# Side-chain replacements in a nanobody against IF-1

The target is bacterial translation initiation factor IF-1: MAKEEPITVQAVVKEALPNAMFRVELENGHQILAHISGKMRMNYIRITPGDTITVEMSPYDLTRCRIVFRGEPRRKPGDPAGGGRPRPRRR

The starting nanobody, numbered sequentially along its chain, is: QLQLVESGGGLVQAGGSMRLSCAASGTIISYVMGWHRQAPGKQRELVAKIFVNFIYYDDSVKGRFTISRDNTKNTVYLQMNSLKVEDTAVYYCAATSTGIDRKTYWGQGTQVTVSS

Here is the predicted structure of the unmutated complex.
Amino acid sequence: MAKEEPITVQAVVKEALPNAMFRVELENGHQILAHISGKMRMNYIRITPGDTITVEMSPYDLTRCRIVFRGEPRRKPGDPAGGGRPRPRRR
Amino acid sequence: QLQLVESGGGLVQAGGSMRLSCAASGTIISYVMGWHRQAPGKQRELVAKIFVNFIYYDDSVKGRFTISRDNTKNTVYLQMNSLKVEDTAVYYCAATSTGIDRKTYWGQGTQVTVSS
Repeated sequence: MAKEEPITVQAVVKEALPNAMFRVELENGHQILAHISGKMRMNYIRITPGDTITVEMSPYDLTRCRIVFRGEPRRKPGDPAGGGRPRPRRR
Repeated sequence: QLQLVESGGGLVQAGGSMRLSCAASGTIISYVMGWHRQAPGKQRELVAKIFVNFIYYDDSVKGRFTISRDNTKNTVYLQMNSLKVEDTAVYYCAATSTGIDRKTYWGQGTQVTVSS
């Protein structure tokens, strides 16, 4: 059994694009296009410019990454485990 | 419009080392850079690719080859160690856009010949 987890990294959302895609900036300043995970879409997780997000990088396609949740992958100090409930979008 | 020129190929004995270079005509920062190779009578195959600090190697070259990049010189390198006769091929540099179009640019290739 190889690794059970994909490579995940922190990024910042720079721009929302059509079809649930986003331009995101990795920690070193490089930008890449990302799409949100189907689970996040089904749970109505809103992604806006300026948000810190966690993305997955697949070795099979380094031209895209997948947004898997909003927030940092390993650092959630003071992160309220239910403090922020998802809210319906108004627009 | 991005142009790629490979260099550094040639004849080398098995067990030897060689470094390939790929000079780009412009900034490579927004591209997935890669090396592919094509042996006679075979399909072109991916050898290694790099984007930022994300690196992938084909299993046949892991531990022997190292891809790296120098963004200030717009150059990508492939350090090849412990070369085998099976590594004989034309090596191509590739750059694939991380933008919407995902366009891939290819170099002309450089021959690597590993003799026993």

All structures and binding effects described here are computed, not measured.

1. The first mutant pairs K49->R with F51->L in the nanobody's CDR2, and predicted binding is reduced. In the starting design, K49 hydrogen-bonds to the backbone of target P59 and lies against target L62, while F51 rests on target I32 and L62. The mutant cannot be placed reliably on the target, and we cannot tell which replacement is responsible. We keep the starting design.

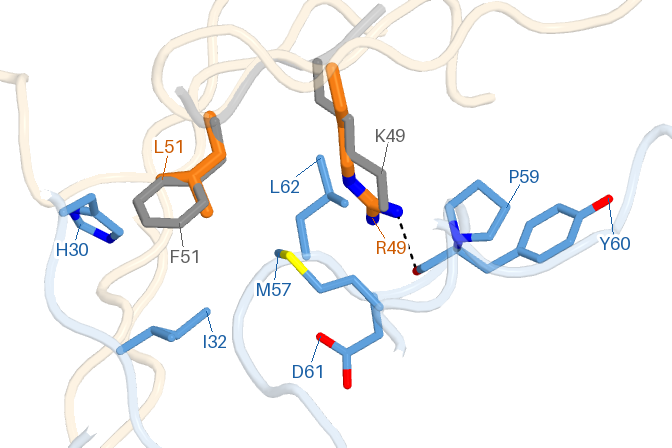
K49->R and F51->L near target I32, P59 and L62, with old side chains in gray, new ones in orange and target residues in blue. In every panel, a dashed line is a polar contact in that particular model; the text goes by what most predictions agree on, which may be fewer bonds.

2. K49->W, made alone, is predicted to weaken binding. Tryptophan puts a rigid ring where a flexible lysine reaches the backbone of target P59. Losing that reach may be the cost, although the new contacts are uncertain.

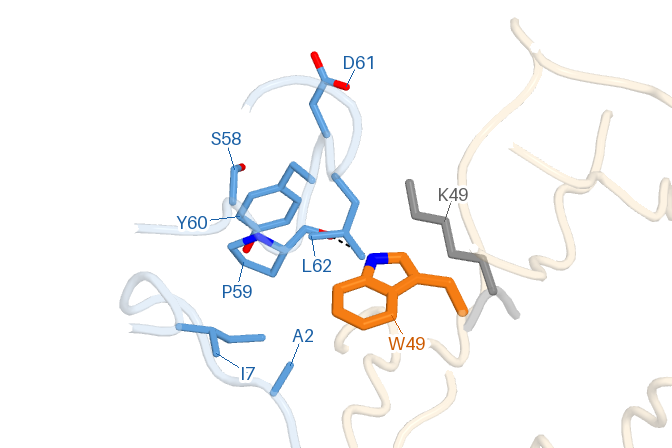
K49->W beside target P59, Y60, D61 and L62.

3. With K49->Y, predicted affinity is much lower than for the starting design. Again no dependable arrangement emerges. Both aromatic replacements suggest that the spot beside target P59 and L62 suits a slender, positively charged side chain better than a ring, and K49 stays.

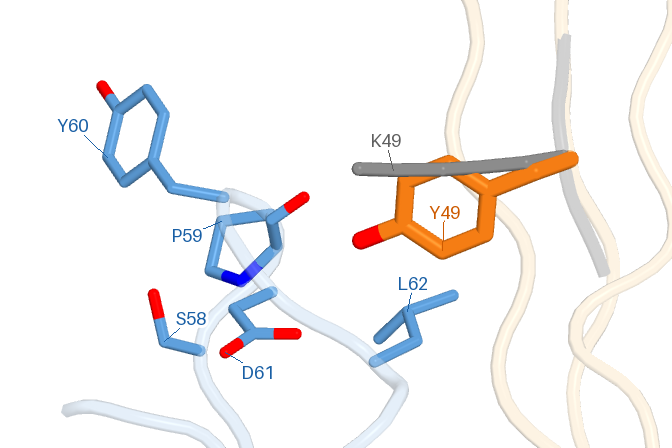
K49->Y, overlaid on the earlier design's pose, near target P59, Y60 and L62.

4. Next comes N53->Q in CDR2, and predicted binding is improved. Asparagine has no consistent contact, whereas glutamine, one methylene longer, just grazes target V9 and E27. Elsewhere, binder F51 gains contact with target H30, and binder T98 meets target I32 and hydrogen-bonds to the backbone of target Q31. In exchange, binder K49 loses its hydrogen bond to target P59, and binder V52 and T98 lose contact with target N28 and T63, respectively. The benefit may owe more to this resettling than to glutamine's own contacts. This mutant becomes the best design so far.

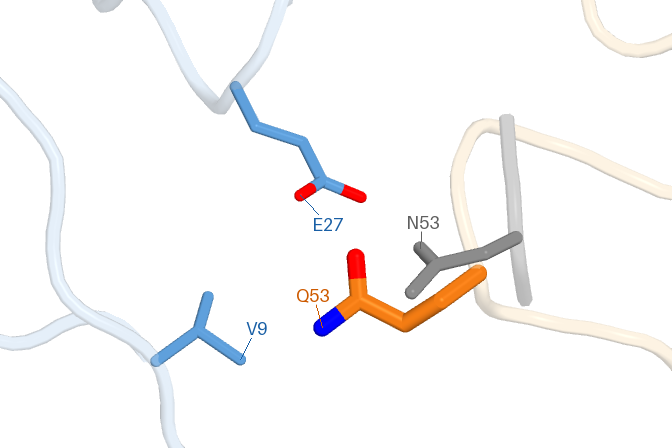
N53->Q with target V9 and E27.

5. In CDR3 of that design, G99->Y is predicted to weaken binding greatly. Glycine uses its backbone to hydrogen-bond with target R64. A tyrosine ring may be hard to accommodate in this stretch of loop, but the modelled complex is too uncertain to show why.

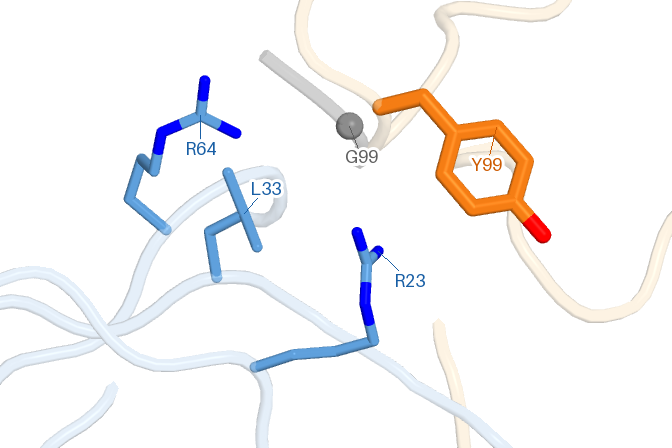
G99->Y, overlaid on the earlier design's pose, near target R23, L33 and R64.

6. The mutant S97->K, in the same loop, has much lower predicted affinity. Serine only brushes target T63, so its contacts do not explain the loss, and lysine's cannot be assigned. A long, charged side chain may disturb the shape of CDR3.

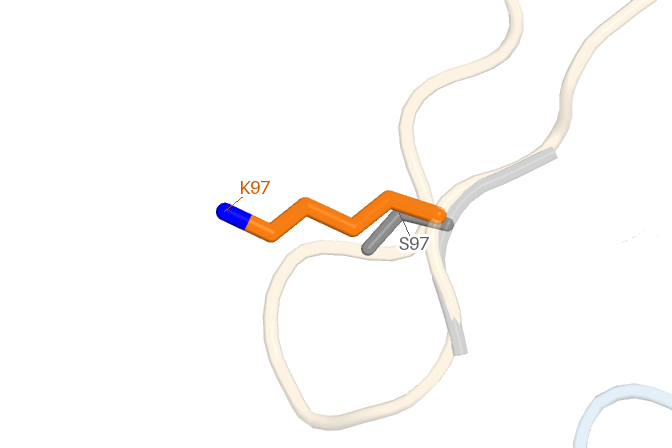
S97->K, overlaid on the earlier design's pose, with no target residue near enough to draw.

7. When Q53->I and T98->N are made together, predicted binding is sharply reduced. Q53 sits at the fringe of the interface, but T98 lies against target I32, hydrogen-bonds to the backbone of target Q31 and uses its own backbone to bond with target R64. That makes T98 the likelier source of the loss, though the replacements are not separated and the mutant has no trustworthy placement.

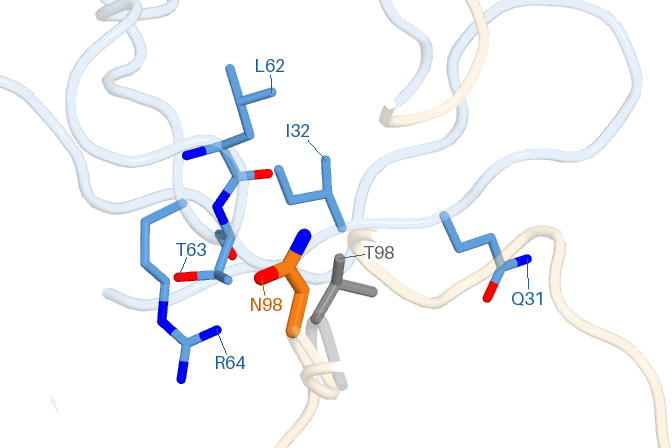
T98->N, overlaid on the earlier design's pose, near target Q31, I32 and R64.

8. R102->Y in CDR3 gives far lower predicted affinity. Arginine forms a salt bridge with target D61 and lies along target R64 despite their shared positive charge. Tyrosine cannot supply that salt bridge, a plausible cause of the loss, although its own position is unresolved.

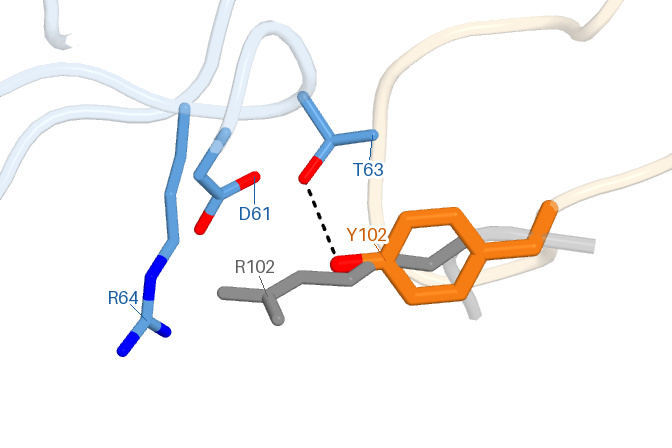
R102->Y with target D61, T63 and R64.

9. Back in CDR2, V52->A is predicted to strengthen binding. Valine touches target E27 and H30, while alanine keeps only the histidine contact. Losing a contact does not itself explain a gain, but a smaller side chain may let the loop settle more comfortably. A52 joins Q53 in the best design so far.

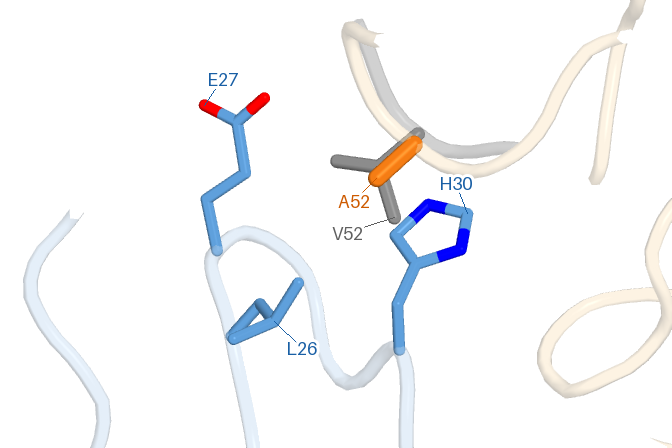
V52->A beside target L26, E27 and H30.

10. With I29->D in CDR1, predicted binding is reduced. Isoleucine covers target G29 and H30, whereas aspartate makes a backbone hydrogen bond to that histidine. The bond apparently fails to repay the lost nonpolar packing and the cost of bringing a charge to the interface.

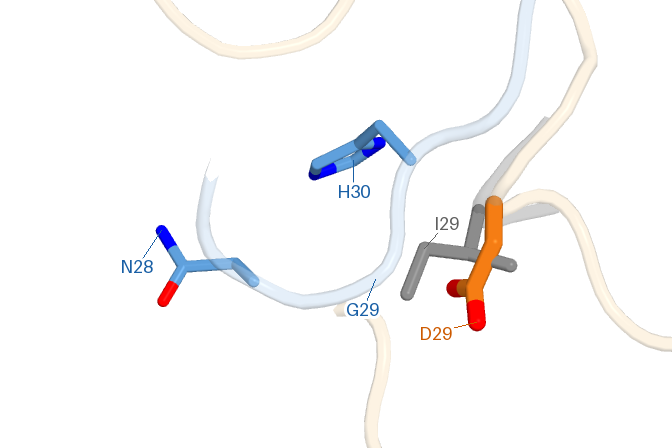
I29->D near target N28, G29 and H30.

11. Combining F54->Y in CDR2 with G99->S in CDR3 leaves predicted affinity much lower. F54 sits in a hydrophobic patch made of target I7, V9, M57 and L62, and tyrosine keeps these contacts except the one to the valine. Serine preserves glycine's backbone hydrogen bond to target R64. A hydroxyl in that greasy patch could be costly, but serine may also affect its loop, so neither replacement can be blamed alone.

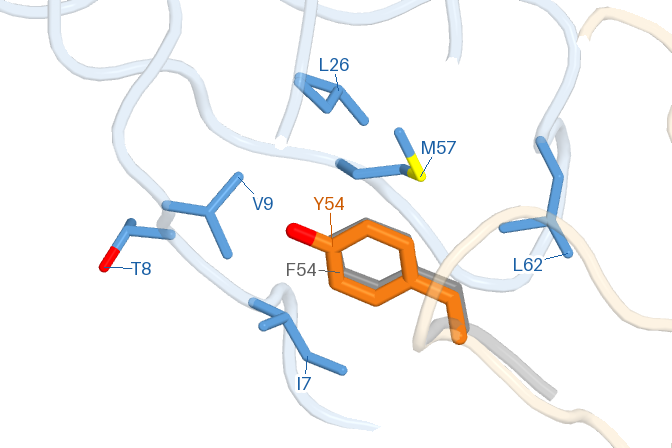
F54->Y among target I7, V9, M57 and L62.

12. V32->M in CDR1 is predicted to weaken binding severely. Valine fits against target L62 and T63. The longer methionine may crowd this spot, though the mutant yields no reliable complex in which to check.

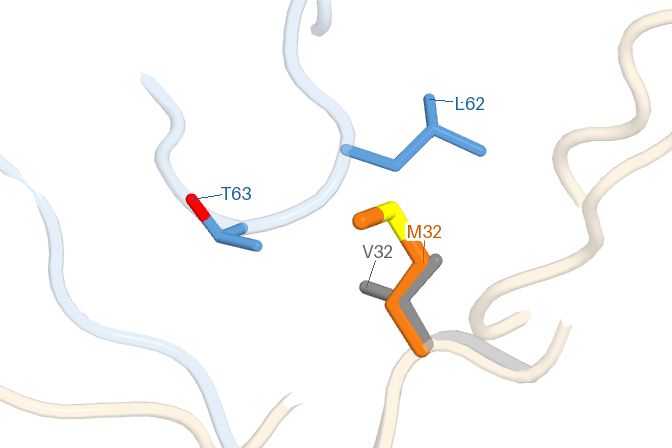
V32->M, overlaid on the earlier design's pose, beside target L62 and T63.

13. For F51->M, predicted binding is essentially unchanged. Phenylalanine here contacts target H30, I32, M57 and L62, of which methionine retains H30 and L62. Meanwhile, binder A52 and Q53 settle against target L26 and E27, respectively, and a hydrogen bond to the backbone of target Q31 passes from binder S30 to the backbone of binder I29. These adjustments may offset the lost packing. The best design so far keeps F51.

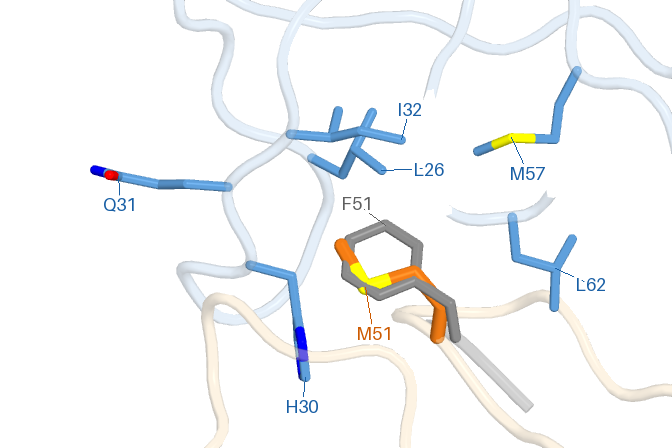
F51->M among target H30, I32, M57 and L62.

14. At the same position, F51->S leaves predicted binding greatly reduced. Its contacts cannot be established, but a small, polar serine is unlikely to fill the space between target H30, I32, M57 and L62. Since methionine is tolerated, hydrophobic bulk seems to matter more than aromaticity.

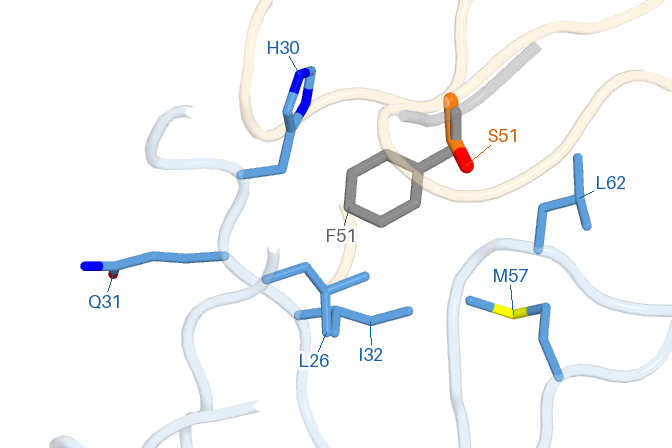
F51->S, overlaid on the earlier design's pose, among target H30, I32, M57 and L62.

15. The neighbouring replacement I50->F gives about the same predicted affinity. Either side chain only skims target L62, which may explain the indifference. Binder K49 regains its hydrogen bond to the backbone of target P59, while N71 in the nanobody framework loses one to target H30. This replacement is not carried forward.

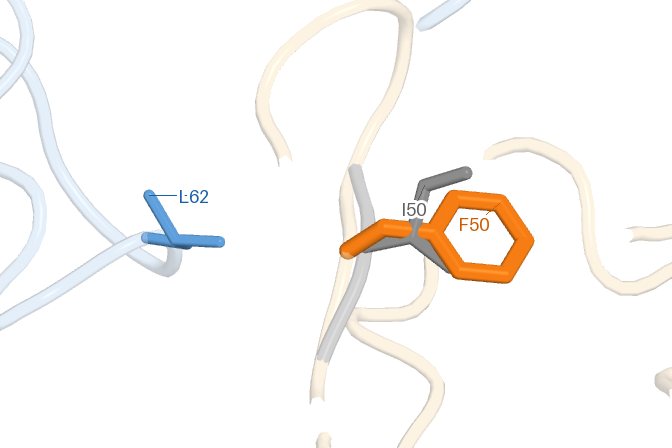
I50->F beside target L62.

16. With G99->L, predicted binding is more or less unchanged. Leucine trades glycine's backbone hydrogen bond to target R64 for packing against target R23, Q31, I32 and L33. Binder I100 loses its contact with target L33 and its backbone bond to target R64. However, binder T98 gains a backbone-to-backbone bond with target L33 and contact with target T63, and binder K49 bonds to the backbone of target Y60. Gains and losses appear to cancel, so the earlier tyrosine result does not mean that only glycine fits. We nevertheless retain G99.

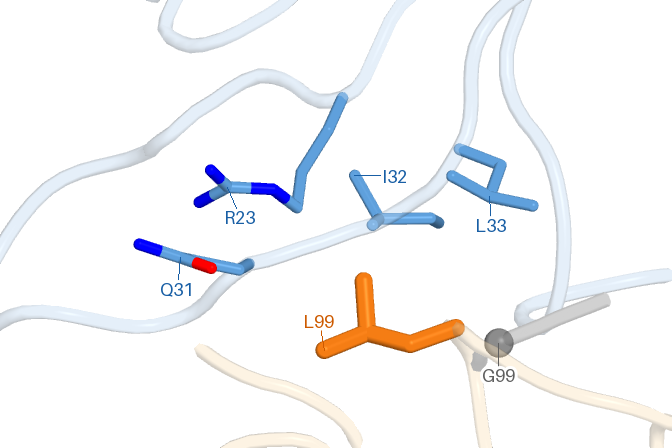
G99->L with target R23, Q31, I32 and L33.

17. The charge reversal R102->E is predicted to weaken binding substantially. Glutamate forms a salt bridge with target R64 and a hydrogen bond to target T63, but it also puts a negative charge beside target D61, arginine's former partner. Binder I100 loses its backbone bond to target R64, while binder K49 gains a bond to the backbone of target Y60. Together with the tyrosine mutant at this position, this suggests that pairing with target D61 matters more than pairing with target R64.

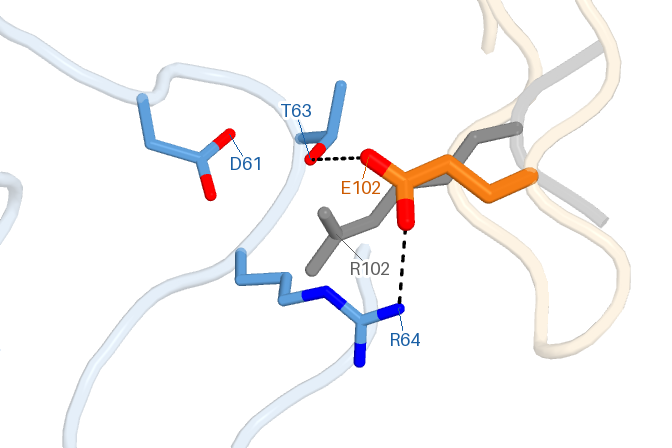
R102->E with target D61, T63 and R64.

18. S30->N in CDR1 comes together with Y56->V in CDR2, and predicted affinity is higher. Asparagine, like serine, touches target Q31 and hydrogen-bonds to its backbone. Valine nestles against target P59 and L62, where tyrosine only grazes the proline. Binder K49 recovers its bond to the backbone of target P59, and binder F51 loses contact with target M57. Closer packing by the compact valine is a plausible explanation, but neither replacement is tested alone. Both are carried forward.

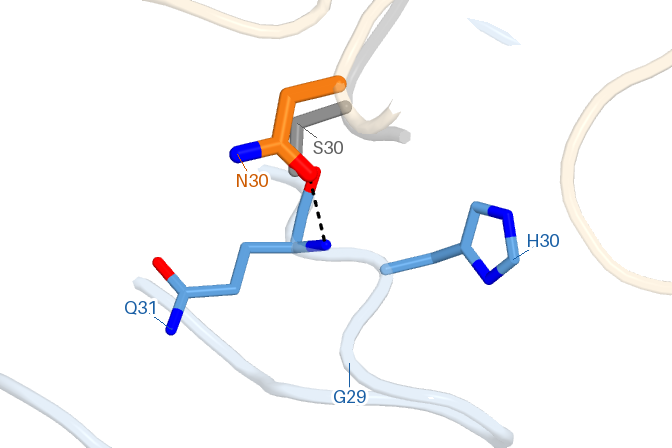
S30->N near target G29, H30 and Q31.

The best design overall carries S30->N, V52->A, N53->Q and Y56->V. Its predicted binding is greatly improved over the start, and its interface is modelled with confidence.

Its sequence is: QLQLVESGGGLVQAGGSMRLSCAASGTIINYVMGWHRQAPGKQRELVAKIFAQFIVYDDSVKGRFTISRDNTKNTVYLQMNSLKVEDTAVYYCAATSTGIDRKTYWGQGTQVTVSS

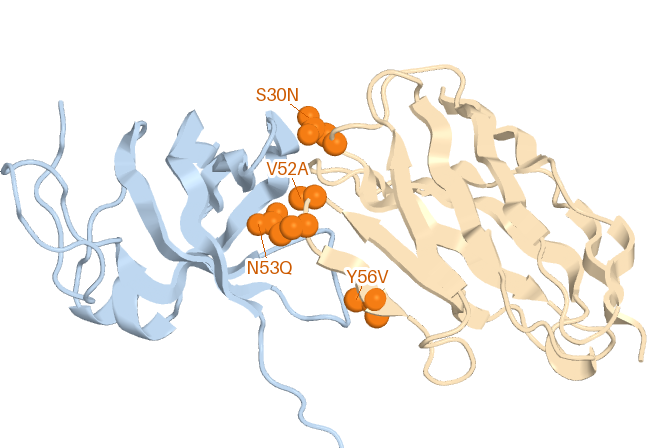
The whole final complex, with the target in pale blue, the binder in pale orange and side chains that differ from the start as orange spheres.

So what does IF-1 want from a binder? The predictions favor hydrophobic cover around target L62. Binder F54 occupies the patch that includes target I7, V9 and M57, and binder position 51 needs a large nonpolar side chain, either phenylalanine or methionine. Compact valines at binder positions 32 and 56 complete the cover, with lysine at 49 reaching the backbone of target P59. Around target H30 and Q31, the favored binder has nonpolar I29, small A52, and hydrogen bonds from N30 and N71, although N30 and V56 are supported only as a pair. Glutamine is preferred to asparagine at binder position 53, perhaps indirectly.

In CDR3, the predictions favor keeping T98, G99 and I100, whose backbones hold target R64, with leucine a tolerated alternative at 99. They also favor arginine at 102, opposite target D61. The binder replacements to avoid are aromatic rings at 49, a small polar residue at 51, aspartate at 29, methionine at 32, lysine at 97, tyrosine at 99, and tyrosine or a negative charge at 102. The pairs K49->R with F51->L, Q53->I with T98->N, and F54->Y with G99->S are also predicted to weaken binding.